The target was a DUF1330 domain-containing protein from an unclassified Streptomyces.

Target sequence: MPAYVIAHLQEAPPHPEIAEYIERLPGTFEVHGGRYLVHVTPHEVKEGSWPGHVVMIGFPGIEEARAWWDSPAYREIAPLRSRHIEGDIIMVEGVPEGYDPAAAVKALRDALPSGE

Starting minibinder sequence: MSVEEEIEELLKEEADFLKRFREELKKKGYERISPAFLQYVLFYYLSQLRKYKDEVSPEKYEEARRKAREIVERFQ

In silico complex, binder last:
Amino acid sequence: MPAYVIAHLQEAPPHPEIAEYIERLPGTFEVHGGRYLVHVTPHEVKEGSWPGHVVMIGFPGIEEARAWWDSPAYREIAPLRSRHIEGDIIMVEGVPEGYDPAAAVKALRDALPSGE
Amino acid sequence: MSVEEEIEELLKEEADFLKRFREELKKKGYERISPAFLQYVLFYYLSQLRKYKDEVSPEKYEEARRKAREIVERFQ
């Protein structure tokens, strides 16, 4: 199953350390099979609030994403971003191949106590 | 300060930052600013310009966006 690292990053003025982070970042995730899916391109807010940026990095699986996040190479550069850009970063596993939402809903209903 | 002067100050800030940053890179032996960082700079300033979208004509707003893009293109 693929995995996704998703960042909601606060806007921050350009800084040389942000530049260094951006330049070094791909080298840290590519060795784990990571690749950019979204990098700070404009987004449309359809509901709610998202005043900053979106970054998405795809991985072959959650184990590869975890290995990247914990890697010495990424941990070394992470402060170059975190000192300047606040935000929330999550990691989430995608659905398996052949995912059937109707089957998933049926399984949830079958697991609930029988109601009258 | 007028809205038009604020817009020109943002564009000047963008250009001045990129000029200084390139000069710092050259002192360290680097030739150019990375395309990924240029994209970051552009989208930051487009976001700052968006704050003025409803305070100027659509033509003036699009002109400001074009200028922000042209500034980044000078450093490619």

Every structure and binding outcome described here was predicted by computation, not measured.

## Step 1

The starting design received F37->V, Y40->F, V41->M and S47->Y. On the target, F37 had touched P14, I18 and A19, and V41 had touched P14. Y40 had packed against target P14, I18, I22 and I85 and hydrogen-bonded to the A12 backbone, while S47 had hydrogen-bonded to target E11.

The takeaway was that predicted binding deteriorated sharply, so the start remained the running best. V37 shifted toward target I22 and E23, and both hydrogen bonds vanished. Phenylalanine lacks tyrosine's hydroxyl, which probably contributed.

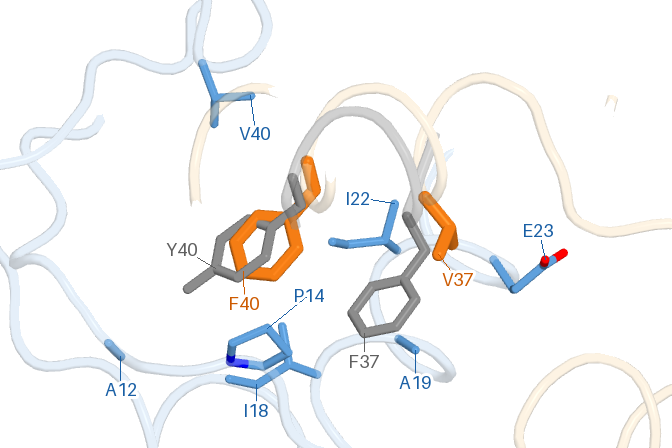
Y40->F and F37->V near target A12, P14 and I18, with old side chains gray, new ones orange and target residues blue. Dashes in these pictures mark polar contacts in a single prediction; the description keeps to bonds found in a majority of the models.

## Step 2

Next came F37->L, Q39->H and S47->E. Q39 had hydrogen-bonded to the target's H39 backbone, while F37 and S47 had their original contacts.

With these in the sequence, predicted affinity was lower. L37 lost target P14 and I18, H39 only grazed target V40, and E47 put a negative charge beside target E11, where repulsion was likely.

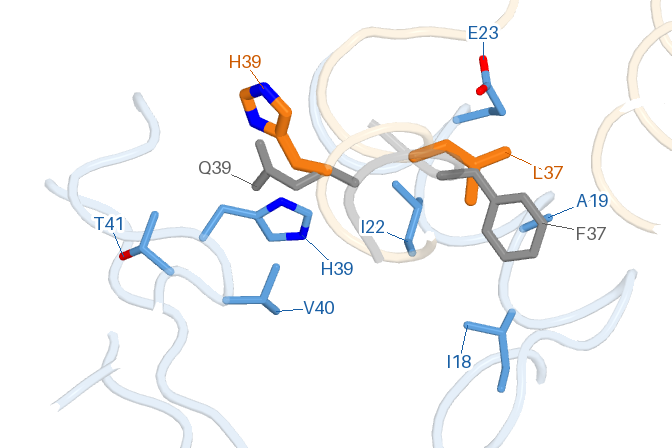
F37->L and Q39->H near target I18, A19 and H39.

## Step 3

A36->F, F37->K and Y44->V changed the second helix. A36 had brushed target I22 and H39, F37 had lain against P14, I18 and A19, and Y44 had covered target E11 through P14.

Built from the running best, this variant was predicted to be much the weaker binder. No reliable complex emerged, perhaps because two broad aromatic contacts disappeared together.

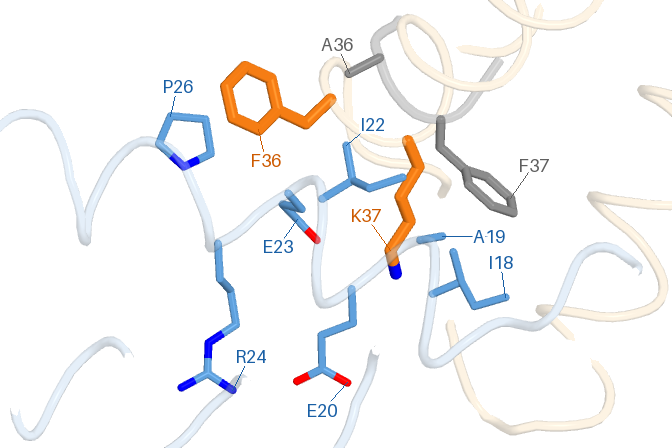
F37->K and A36->F near target I18, A19 and I22.

## Step 4

This step combined F17->L, F21->M, V41->I and F43->Y. On the target, F17 had touched P14 and H15, F21 had touched P16 and A19, V41 had met P14, and F43 had covered V40, T41 and P42.

Modeling suggested that the binder lost affinity. I41 and Y43 kept their partners, but L17 lost target H15 and M21 traded A19 for H15. Flexible chains may cover this proline-rich surface less well than rings.

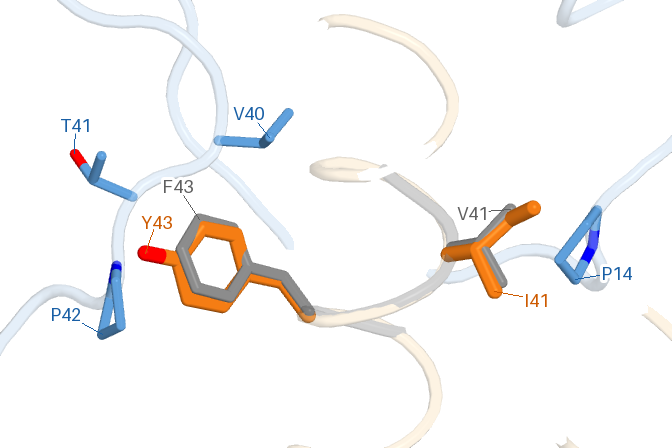
F43->Y and V41->I near target P14, V40, T41 and P42.

## Step 5

The mutations were F21->Y, E24->M, Y30->K and F43->L. F21 had rested on target P16 and A19, and F43 on V40 through P42. E24 and Y30 had lacked lasting contacts.

Predicted binding went up, and this variant became the running best. Y21 kept its partners, M24 reached target P16, K30 grazed target E23, and L43 added target H53. Binder Q39 moved its hydrogen bond to the target's V40 backbone. Broader packing plausibly helped, although no single mutation could be credited.

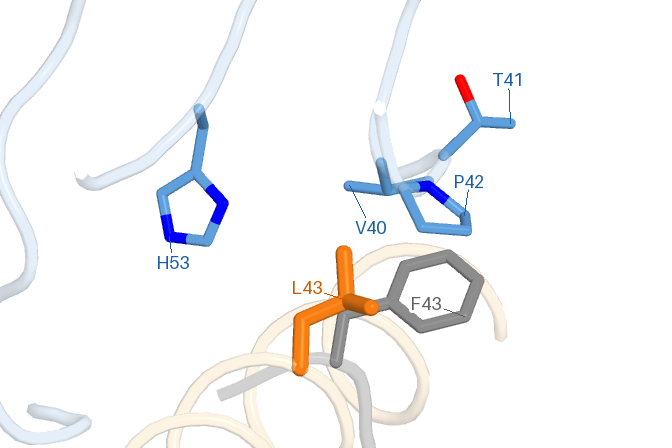
F43->L near target V40, T41, P42 and H53.

## Step 6

F37->L, V41->L and Q48->H were tried together. F37 and V41 had shared target P14, and Q48 had been at the fringe of target E11.

The variant was predicted to associate far less readily than the running best. H48 hydrogen-bonded to target E11, but L37 again left P14 and I18, and binder Y40 lost its bond to target A12. The F37 ring may help seat this helix.

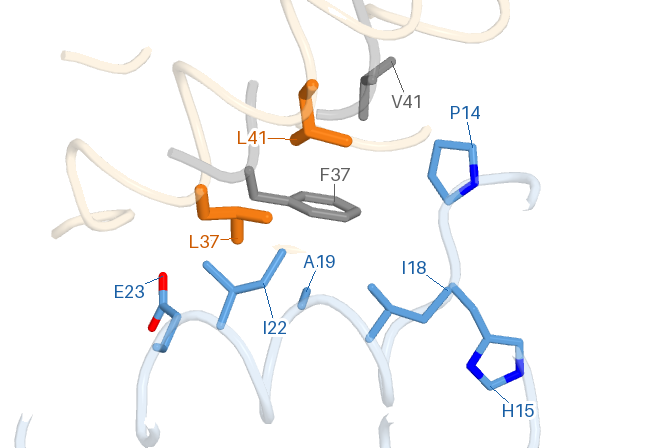
F37->L and V41->L near target P14, I18 and A19.

## Step 7

The running best received A36->I, Q39->V and Y44->D. A36 had skimmed target I22, H39 and V40, Q39 had bonded to the target's V40 backbone, and Y44 had spanned target A12 through P14.

The result was a steep deterioration in predicted binding, with no dependable pose. Valine's side chain cannot hydrogen-bond, and aspartate would replace ring packing with a negative charge near target E11.

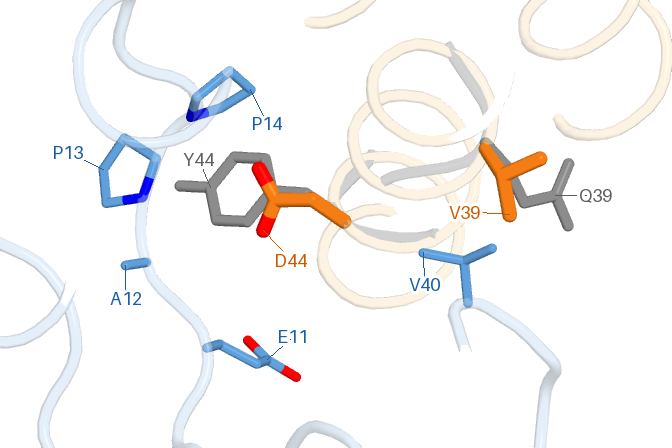
Y44->D and Q39->V, overlaid on the earlier design's pose, near target E11, P14 and V40.

## Step 8

Y40->M, L43->N and S47->K followed. Y40 had engaged target A12, I18, I22 and I85, L43 had covered target V40 through P42 and H53, and S47 had bonded to target E11.

Once these were in place, predicted affinity was much lower. M40 retained only target I18, N43 exchanged its packing for a bond to the target's V40 backbone, and K47 touched E11 without forming a salt bridge. Lost nonpolar contact was the likely cost.

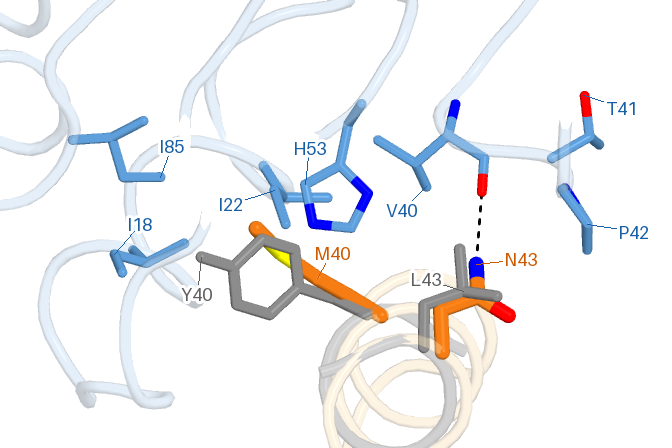
Y40->M and L43->N near target I18, I22, V40 and I85.

## Step 9

This step introduced M24->L, L43->P and Y44->M. On the target, M24 had touched P16, L43 the patch around T41, and Y44 the stretch from A12 to P14.

This variant was modeled as a far weaker binder than the running best and could not be placed with confidence. Proline may have disrupted the second helix, just where the Y44 ring was also removed.

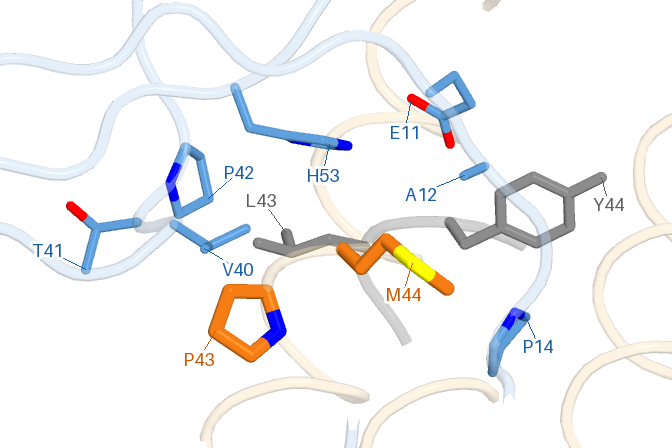
Y44->M and L43->P near target A12, P14, V40 and P42.

## Step 10

F17->H, Y21->I and V41->N altered residues that had together packed against target P14, H15, P16 and A19.

Modeling suggested a large loss of affinity and gave no trustworthy pose. Histidine and asparagine are more polar than the residues they replaced, and probably suited the nonpolar ring of target P14 poorly.

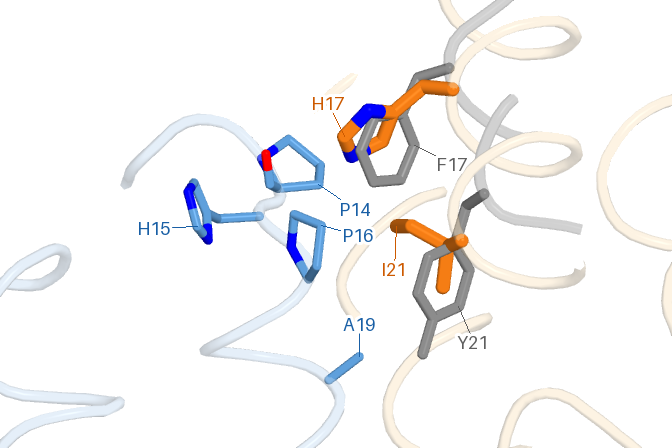
F17->H and Y21->I near target P14, H15, P16 and A19.

## Step 11

The next set was F17->L, Y21->W, A36->S and L43->G. F17 and Y21 had covered target P14 through P16 and A19, A36 had made only glancing contacts, and L43 had sat against V40 through P42 and H53.

Predicted binding went down steeply. W21 gained target H15, but L17 lost it and binder M24 left target P16. Glycine, which has no side chain and destabilizes helices, probably cost more by leaving the patch at target T41 uncovered.

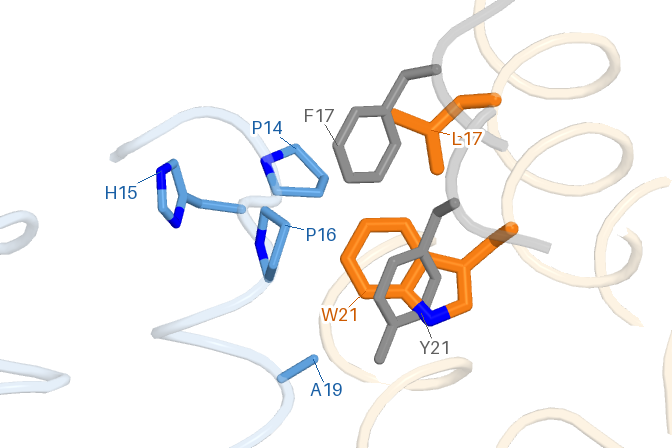
Y21->W and F17->L near target P14, H15, P16 and A19.

## Step 12

F17->M, A36->L and S47->N were combined. On the target, F17 had touched P14 and H15, A36 had lightly met I22, H39 and V40, and S47 had bonded to E11.

The variant was expected to associate much less readily than the running best. N47 kept the bond and L36 packed against target I22 and H39, but M17 lost H15. Binder F37, Q39 and L43 also lost contacts, hinting that the helix had shifted.

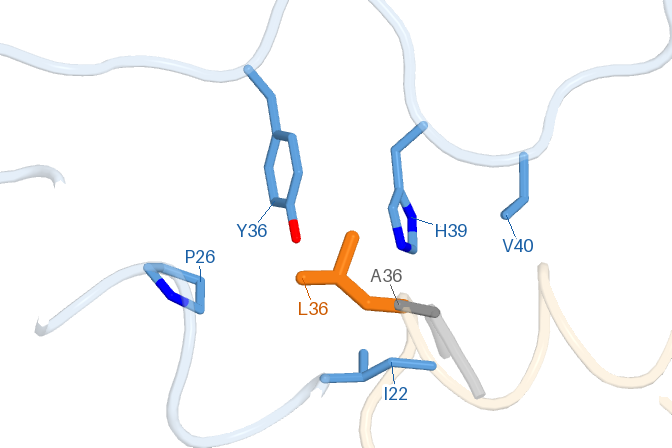
A36->L near target I22, H39 and V40.

## Step 13

The mutations were R20->E, S34->H and A36->D. R20 and S34 had held no persistent contacts in the running best, and A36 had only brushed target I22, H39 and V40.

Here predicted binding improved, and all three were carried forward. D36 hydrogen-bonded to target H39 and packed against it and V40. H34 met target E23, binder F37 gained target I22, and E20 stayed out of contact. A short carboxylate facing histidine plausibly helped, but was never tested alone.

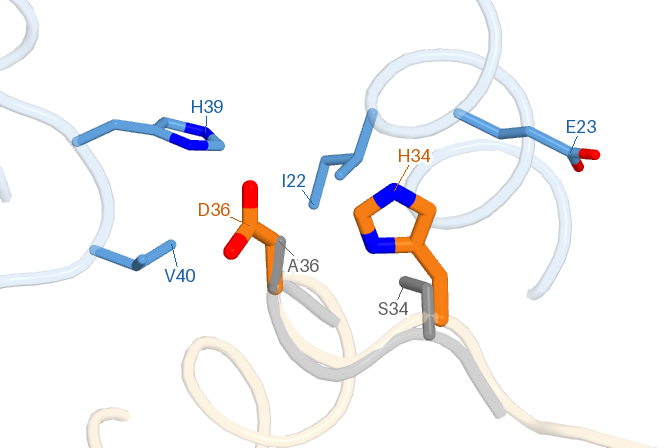
A36->D and S34->H near target E23, H39 and V40.

## Step 14

The running best received D36->E, Q39->Y and S47->E. On the target, D36 had bonded to H39, Q39 had touched V40, and S47 had bonded to E11.

With these mutations, computed affinity was lower. E36 kept its bond and Y39 added one to the target's V40 backbone, but binder L43 lost target T41 and P42. E47 again faced target E11, so repulsion probably contributed.

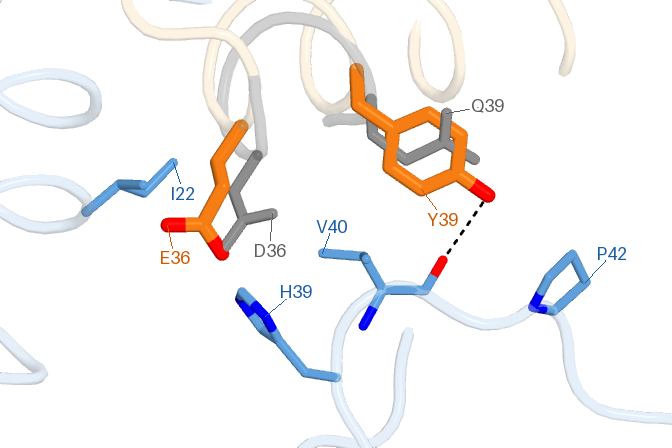
D36->E and Q39->Y near target I22, H39 and V40.

## Step 15

F17->E, Y40->E and Y45->N replaced three rings that had all touched target P14. Y40 had also engaged target A12, I18, I22 and I85.

Compared with the running best, this was a far weaker predicted binder, with no credible pose. Burying charges against a largely nonpolar surface was probably too costly.

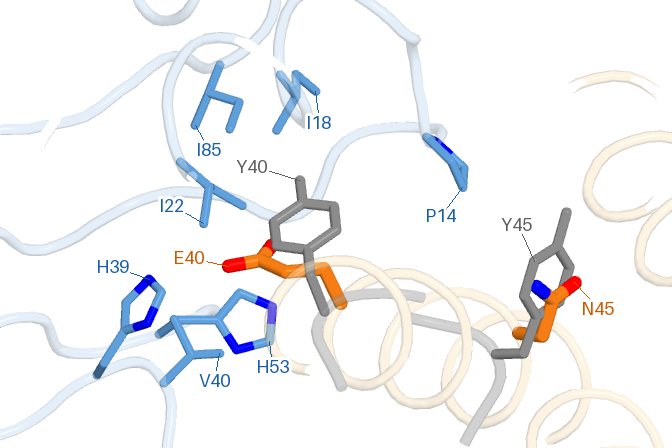
Y40->E and Y45->N near target P14, I18, I22 and I85.

## Step 16

This step made Y21->N, D36->S, L43->F and Y45->I. On the target, Y21 had covered P16 and A19, D36 had bonded to H39, L43 had reached from V40 to H53, and Y45 had touched P14.

Modeling suggested that the binder lost much of its affinity. N21 and S36 made only faint contacts, F43 missed target H53, and I45 left the interface. These losses probably added up.

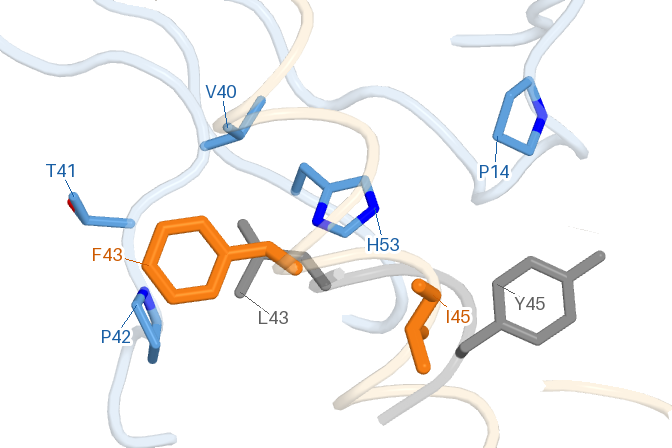
L43->F and Y45->I near target P14, P42 and H53.

## What the predictions favored

The best design overall came from step 13 and carried F21->Y, E24->M, Y30->K, F43->L, R20->E, S34->H and A36->D. It had a confidently modeled interface and was predicted to bind far better than the start.

Final sequence: MSVEEEIEELLKEEADFLKEYREMLKKKGKERIHPDFLQYVLLYYLSQLRKYKDEVSPEKYEEARRKAREIVERFQ

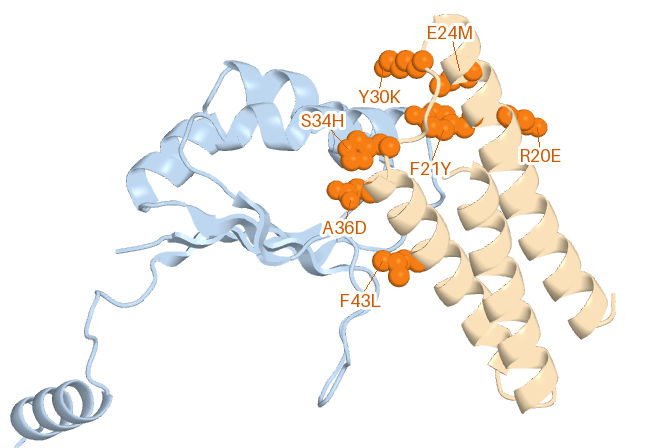
The final complex, with the target pale blue, the binder pale orange and side chains that differ from the start as orange spheres.

Because mutations always came in groups, preferences at single positions were inferences. The predictions favored an aromatic core of binder F17, Y21, F37, Y40, Y44 and Y45, along with V41, against target A12 through I22. Y40 also reached target I85 and hydrogen-bonded to the A12 backbone. Around that core, they favored nonpolar M24 at target P16, L43 at V40 through P42 and H53, and Q39 beside V40.

At the polar edges, they favored binder D36 bonding to target H39, small, neutral S47 bonding to target E11, and H34 and K30 at target E23, where K30 formed a salt bridge in the final model. They disfavored replacing the core rings with aliphatic or polar side chains, putting proline, glycine or asparagine at binder position 43, and placing a negative charge beside target E11.